Student: The target is a YheU family protein from Geomonas: MIRQLDETDDLEMVDVPYDRLNTETLRSVISEFVTRDWDEMGFYHYTLDEKTDQVMAQLKSGKAKLVFDPLTNSCNIIPVT

The starting antibody Fv, with its heavy chain (HC) and light chain (LC) each numbered sequentially, is: VH: QVQLVQSGAEVKKPGSSVKVSCKASGGSLLLFRTSWVRQAPGQGLEWMGWIFPLVELINYAQKFQGRVIITADESSNTAYMELNSLKSEDTAVYYCAKSPFNLGGLPDELSNNALDIWGQGTMVTVSS VL: DIVLTQTPLSLPVSLGDQASISCRSSQSLVNSNGNELLHWYLQKPGQSPKLLIYKASNRLSGVPDRFSGSGSGTDFTLKISRVEAEDLGVYFCSQTVSYKRTTFGAGTKLELK

Predicted complex (target, then binder):
Amino acid sequence: MIRQLDETDDLEMVDVPYDRLNTETLRSVISEFVTRDWDEMGFYHYTLDEKTDQVMAQLKSGKAKLVFDPLTNSCNIIPVT
Amino acid sequence: QVQLVQSGAEVKKPGSSVKVSCKASGGSLLLFRTSWVRQAPGQGLEWMGWIFPLVELINYAQKFQGRVIITADESSNTAYMELNSLKSEDTAVYYCAKSPFNLGGLPDELSNNALDIWGQGTMVTVSS
Amino acid sequence: DIVLTQTPLSLPVSLGDQASISCRSSQSLVNSNGNELLHWYLQKPGQSPKLLIYKASNRLSGVPDRFSGSGSGTDFTLKISRVEAEDLGVYFCSQTVSYKRTTFGAGTKLELK
């Protein structure tokens, strides 16, 4: 359901249901996220597909979530704690 | 590259409504904020509101609150702006425009909500 | 709401002139990351607006280097070093410091003398 912003919702991250994206789009988004962090994280033991599958499984299991940051106009995948 | 193509010109009577479409190609409408901006003849640009379908958020300019309805149809990759209770002062070219969206980008390197791609505009004329 | 005031409203030039357009904001346009969230658009006659400069000074790809943006806080300037015929039209500044809302200046018409 589309929600109009109220005066008090500024500056907080917004949860994004990962299942709003079809599988092909979601996988593409995950691949871009994984690729951006690849060299900094040193994941030499994983292929891109393997790491993408791991993140996909984390999203489906609820161990990770997709969030939108209004301050940066960007999304991230973060762990659920 | 994303492109935005709008519906054709419309002539309307006062008191009626208009619904302008904005079809995206080259990218998913789901993944960016779409804004609506109008320009009366010989006048400047006036922001009306935006929708960001992925995050299910919408915002309207106060001037248009209660008269404007912005929607998105993911299956057709099309955004819509409906303006109700039309007056002669609503005669304008209506634009849709998108802001950039960058998954996981660093905040200091991201384009902010500038309108980087614009539709061609839709002339709406309100006259008796 | 943040108000943007452009001056002049009309700027007659000869081709080859320098041109300078001012945009002043009623509030600071600096976000929490130190970015100046002021943008410049050109609308040529009969066309949609097009983004030229984002975040005060960054030229969009394909924009000629004769365009430059500068300024900080509340005072911003767009300069054109040598006006060409294709530069004629109306220039708008716009701000996005609040992610909720956008405002535009009234526009500056760059036109031949």

Tutor: All structures here are computed, and each substitution's effect is inferred from the predicted interface rather than measured.

Student: What does HC G104L, in CDR-H3, do?

Tutor: Predicted binding is about unchanged. Leucine keeps glycine's backbone hydrogen bond to target R36 and adds contact with E32, F33 and R36, with no evident benefit. The starting design remains the parent.

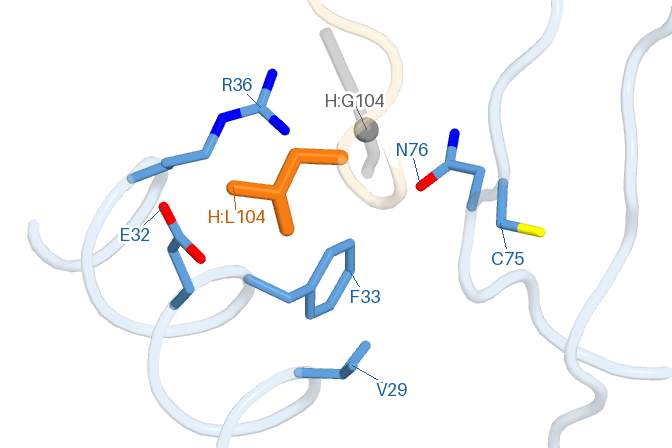
HC G104L near target E32, F33 and R36, with the old side chain gray, the new one orange and target residues blue. In every panel, a dashed line is a polar contact in that particular model; some don't hold up in repeat predictions, and the text doesn't count them.

Student: And next door, HC L103I?

Tutor: This mutant outperforms in silico and becomes the parent. Leucine touches target V29 and C75. Isoleucine keeps C75, trades V29 for E32, F33 and I77, and hydrogen-bonds to R36 through its backbone. Branching nearer the backbone probably fits this largely hydrophobic patch between helix and strand better.

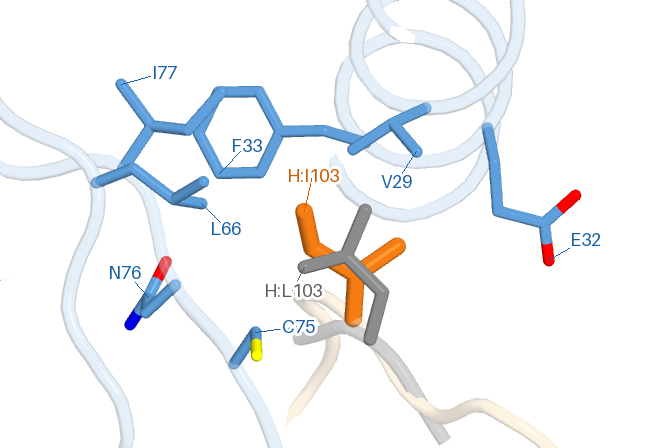
HC L103I among target V29, E32, F33, C75 and I77.

Student: What about LC R101G, in CDR-L3?

Tutor: It is predicted to diminish binding. Arginine forms a salt bridge with target E7, whereas glycine makes no lasting contact. That acidic loop seems to favor a positive partner, so R101 stays.

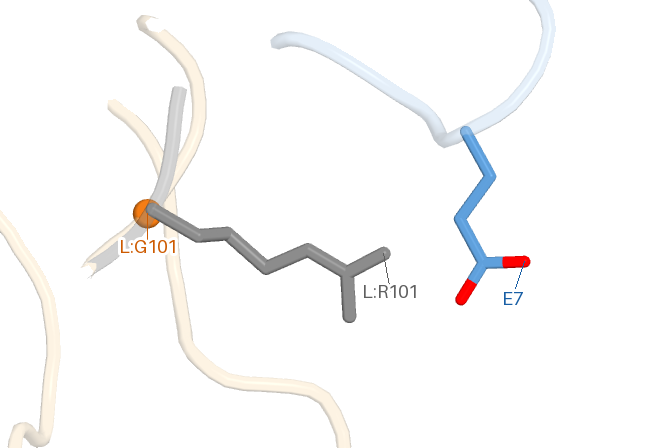
LC R101G beside target E7.

Student: How does HC I103Y fare?

Tutor: It underperforms in silico. Tyrosine touches target V29, E32, F33 and R36 on the helix but gives up isoleucine's contacts with C75 and I77 on the strand. The ring may be the wrong shape to bridge both.

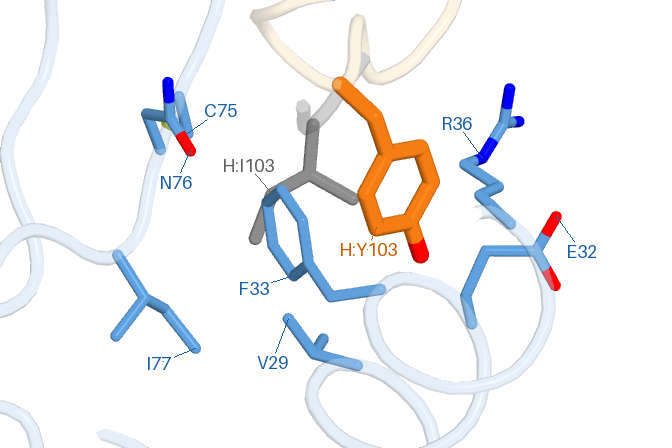
HC I103Y near target V29, E32, F33, R36, C75 and I77.

Student: What happens with HC E56K, in CDR-H2?

Tutor: The charge reversal is predicted to diminish binding. Glutamate makes a salt bridge with target R20 and a hydrogen bond to the M1 backbone. Lysine retains the packing and the backbone pairing with R3, but loses both side-chain bonds and puts a positive charge near R20, which probably repels it.

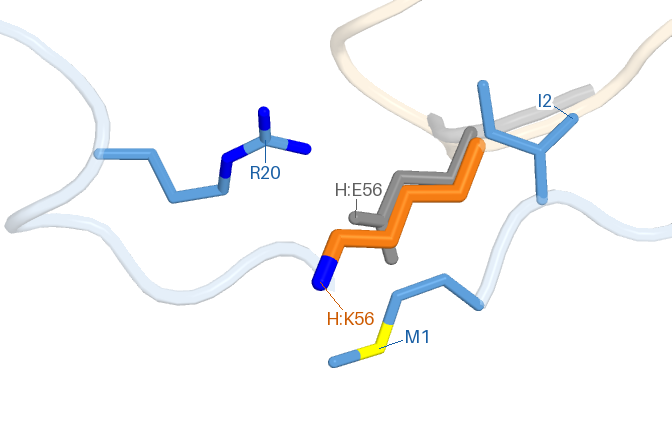
HC E56K with target M1, I2 and R20.

Student: And HC I103R?

Tutor: This one underperforms badly in silico. The prediction settles on no reliable binding arrangement, so new contacts cannot be described. Plausibly, a long, charged side chain is poorly tolerated where isoleucine nestles against target F33, C75 and I77.

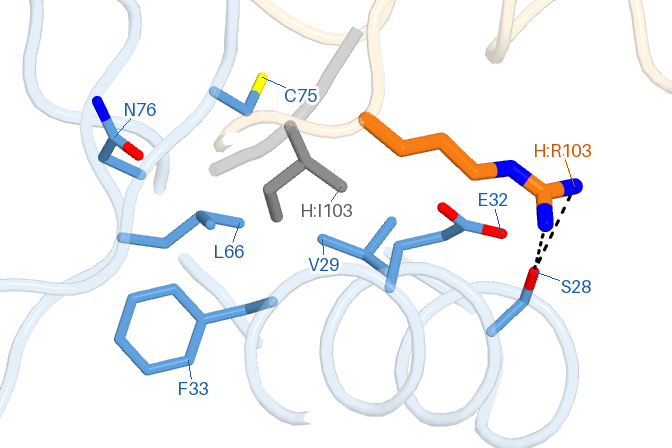
HC I103R near target V29, E32, F33 and C75.

Student: What does LC Y99S do in CDR-L3?

Tutor: It is predicted to diminish binding sharply. Tyrosine lies against target L5, P70 and N73, while serine offers only a hydrogen bond to the P70 backbone. That bond apparently cannot replace the ring's broad surface.

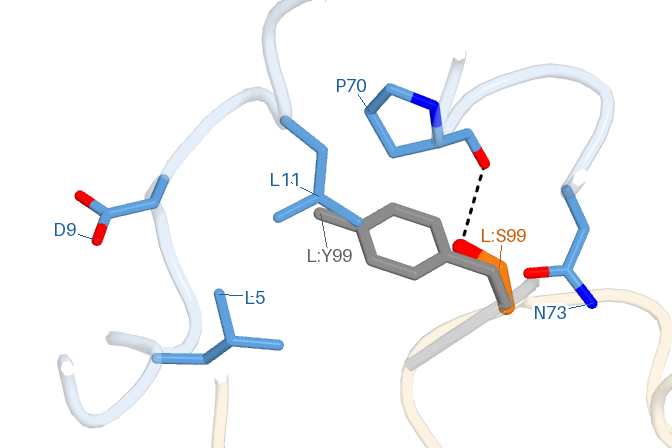
LC Y99S near target L5, P70 and N73.

Student: How about HC G104A?

Tutor: Alanine underperforms in silico. It preserves glycine's backbone pairing with target C75, touches N76 and gains a backbone hydrogen bond to R36. However, HC I103 loses its own bond to R36 and its contact with C75. Leucine here is neutral in the starting design, so simple crowding is doubtful, and the cost may come from unsettling I103.

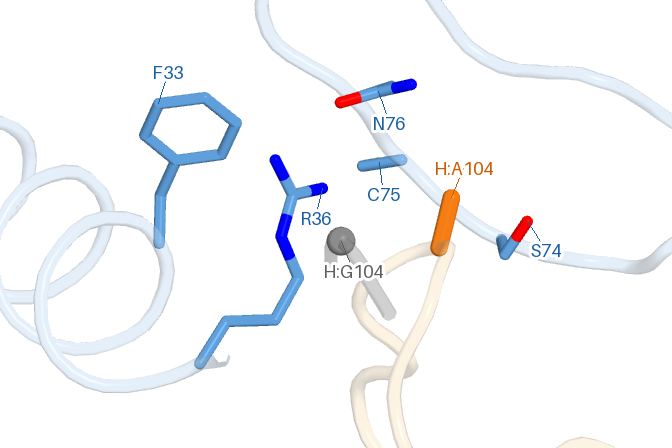
HC G104A beside target R36, C75 and N76.

Student: And HC L57R, in CDR-H2?

Tutor: The substitution is predicted to diminish binding. Leucine rests against target R3, L5 and F68. Arginine keeps the L5 contact, loses F68 and brings its charge close to R3. Repulsion and lost hydrophobic packing may both contribute.

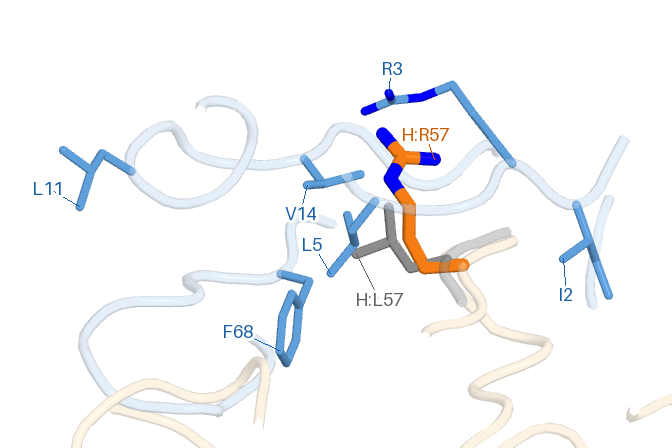
HC L57R near target R3, L5 and F68.

Student: What about its neighbor, HC I58V?

Tutor: It is predicted to boost binding, so the parent now carries HC L103I and I58V. Like isoleucine, valine touches target I2 and Q4 and pairs its backbone with R3 and L5, so the local contacts don't explain the gain. Elsewhere, HC V55 reaches target V14, and HC S111 and N112 gain hydrogen bonds to L71 and N73, though HC L57 loses F68. The smaller side chain may let the interface settle differently.

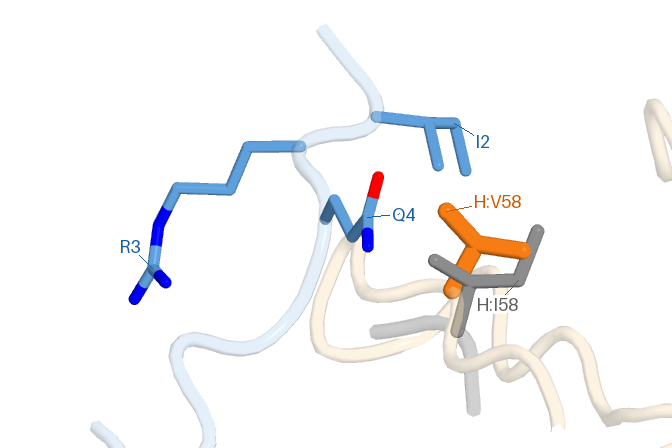
HC I58V with target I2, R3 and Q4.

Student: How does HC L106V, in CDR-H3, compare?

Tutor: It underperforms in silico. Leucine only grazes target R36, and valine has no persistent contact, which explains little. The effect may be indirect, since LC N31 loses a hydrogen bond to target L71 and LC Y99 loses contact with F68.

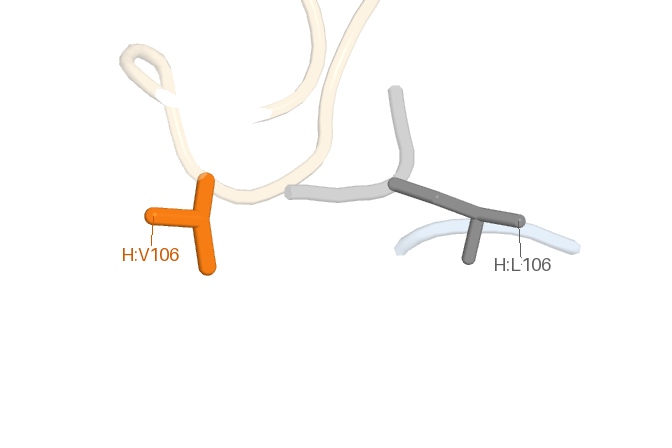
HC L106V, with the old binder overlaid on the new pose and no target residue close enough to draw.

Student: And HC N102P, in the same loop?

Tutor: Proline is predicted to diminish binding severely. Asparagine hydrogen-bonds to the backbone of target N73, touches S74 and pairs its backbone with C75. Proline keeps the latter two but loses the N73 bond, and HC I103 loses C75 and I77. The rigid ring probably distorts the loop along this strand.

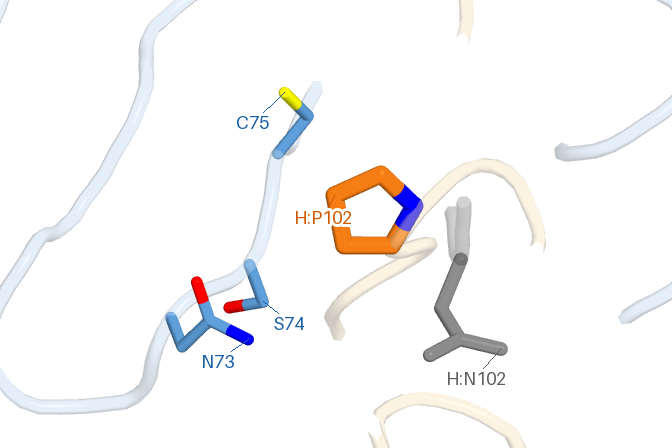
HC N102P along target N73, S74 and C75.

Student: What does LC N31S do in CDR-L1?

Tutor: The mutant underperforms in silico. Asparagine hydrogen-bonds to the backbone of target L71, while serine, probably too short, makes no stable contact. HC S111 also loses its bonds to L71 and T72, suggesting that the two chains hold this target loop together.

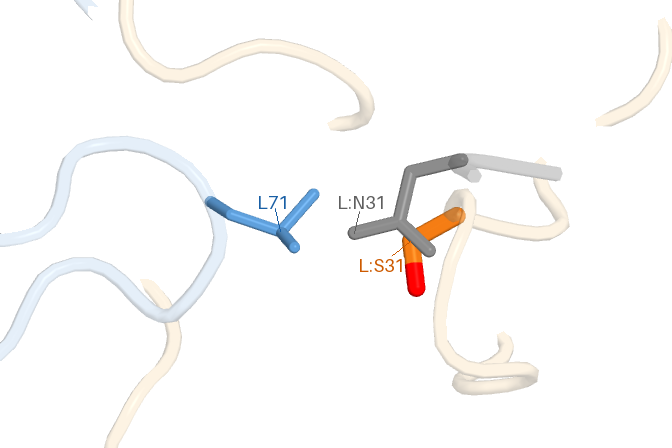
LC N31S beside target L71.

Student: What about HC I103F?

Tutor: It underperforms by a wide margin in silico. Phenylalanine touches target V29, E32 and C75 but loses F33 and I77. Like tyrosine, it misses I77, which suggests that shape matters as well as hydrophobicity. The contacts don't clearly show why it suffers more than tyrosine.

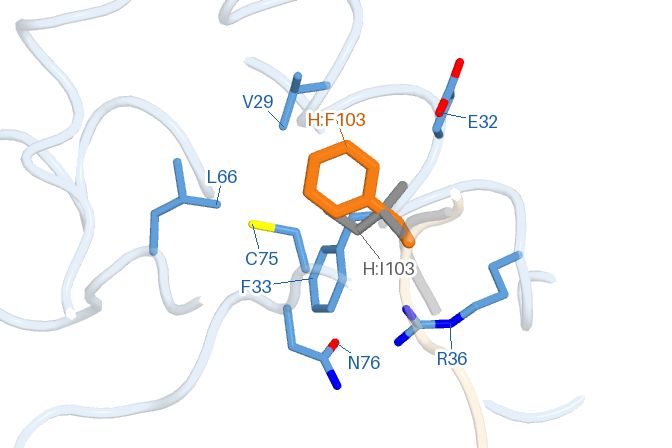
HC I103F among target V29, E32, F33 and C75.

Student: And HC L110M, in CDR-H3?

Tutor: Methionine is predicted to diminish binding. The contact moves from target T72 to S74, and the neighboring HC S111 and N112 lose their hydrogen bonds to L71 and N73. Leucine may be better at holding this stretch in register.

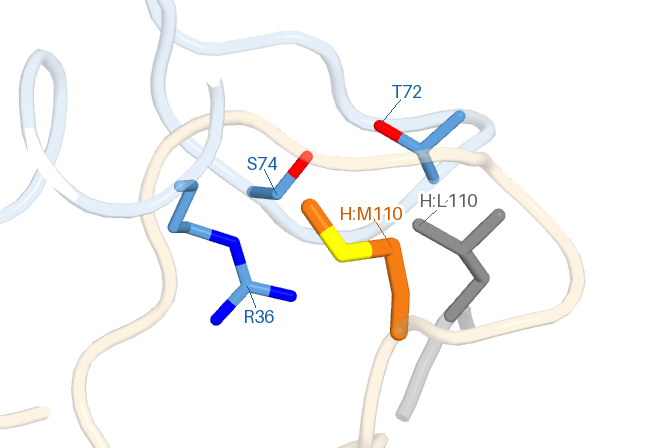
HC L110M near target T72 and S74.

Student: How does LC Y99E fare?

Tutor: It is predicted to diminish binding greatly. In the current parent, tyrosine covers target L11, F68 and P70, whereas glutamate merely brushes P70. A charged group is probably a poor match for this nonpolar surface.

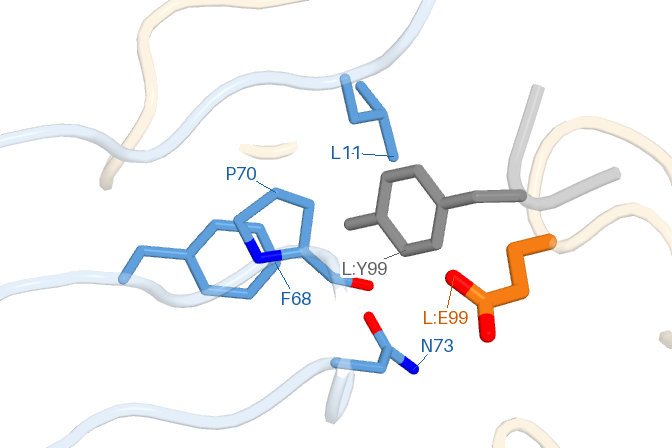
LC Y99E near target L11, F68 and P70.

Student: And LC Y99V?

Tutor: Valine underperforms heavily in silico. It touches target P70 and L71 but loses L11 and F68. Together with serine and glutamate, this suggests that the site needs the ring's reach and breadth, and that hydrophobicity alone is insufficient.

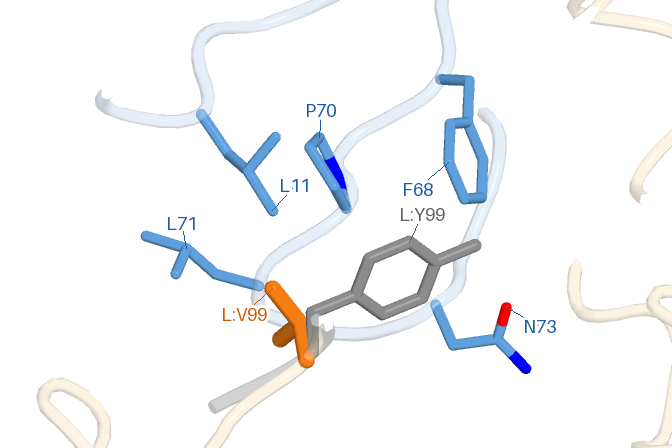
LC Y99V near target L11, F68, P70 and L71.

Student: Which design is best overall?

Tutor: The one carrying HC L103I and HC I58V. It far outperforms the starting design in silico, although its predicted interface is only moderately confident.

Its sequence is: VH: QVQLVQSGAEVKKPGSSVKVSCKASGGSLLLFRTSWVRQAPGQGLEWMGWIFPLVELVNYAQKFQGRVIITADESSNTAYMELNSLKSEDTAVYYCAKSPFNIGGLPDELSNNALDIWGQGTMVTVSS VL: DIVLTQTPLSLPVSLGDQASISCRSSQSLVNSNGNELLHWYLQKPGQSPKLLIYKASNRLSGVPDRFSGSGSGTDFTLKISRVEAEDLGVYFCSQTVSYKRTTFGAGTKLELK

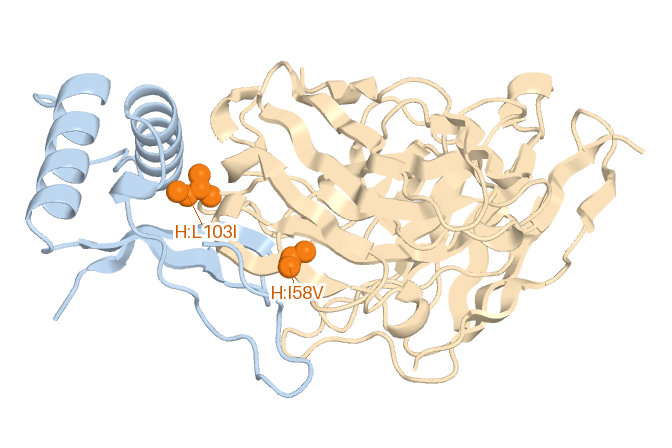
The final complex, with the target pale blue, the binder pale orange and side chains that differ from the start as orange spheres.

Student: So what does this target want from a binder?

Tutor: The predictions favor backbone pairing at two places: CDR-H2 along the target's N-terminus, and CDR-H3 along the strand around C75. At the N-terminus, they favor acidic HC E56 opposite target R20, hydrophobic HC L57 against R3 and L5, and compact HC V58 beside I2 and Q4.

In CDR-H3, they favor isoleucine at HC 103, wedged among target E32, F33, C75 and I77, flanked by hydrogen-bonding HC N102 and by HC G104. Leucine is preferred at HC 106 and 110. The light chain supplies aromatic LC Y99 over target L11, F68 and P70, polar LC N31 for the L71 backbone, and basic LC R101 for E7.

They disfavor positive charges near target R3 and R20, rings or arginine at HC 103, proline at HC 102, and small or acidic replacements for LC Y99.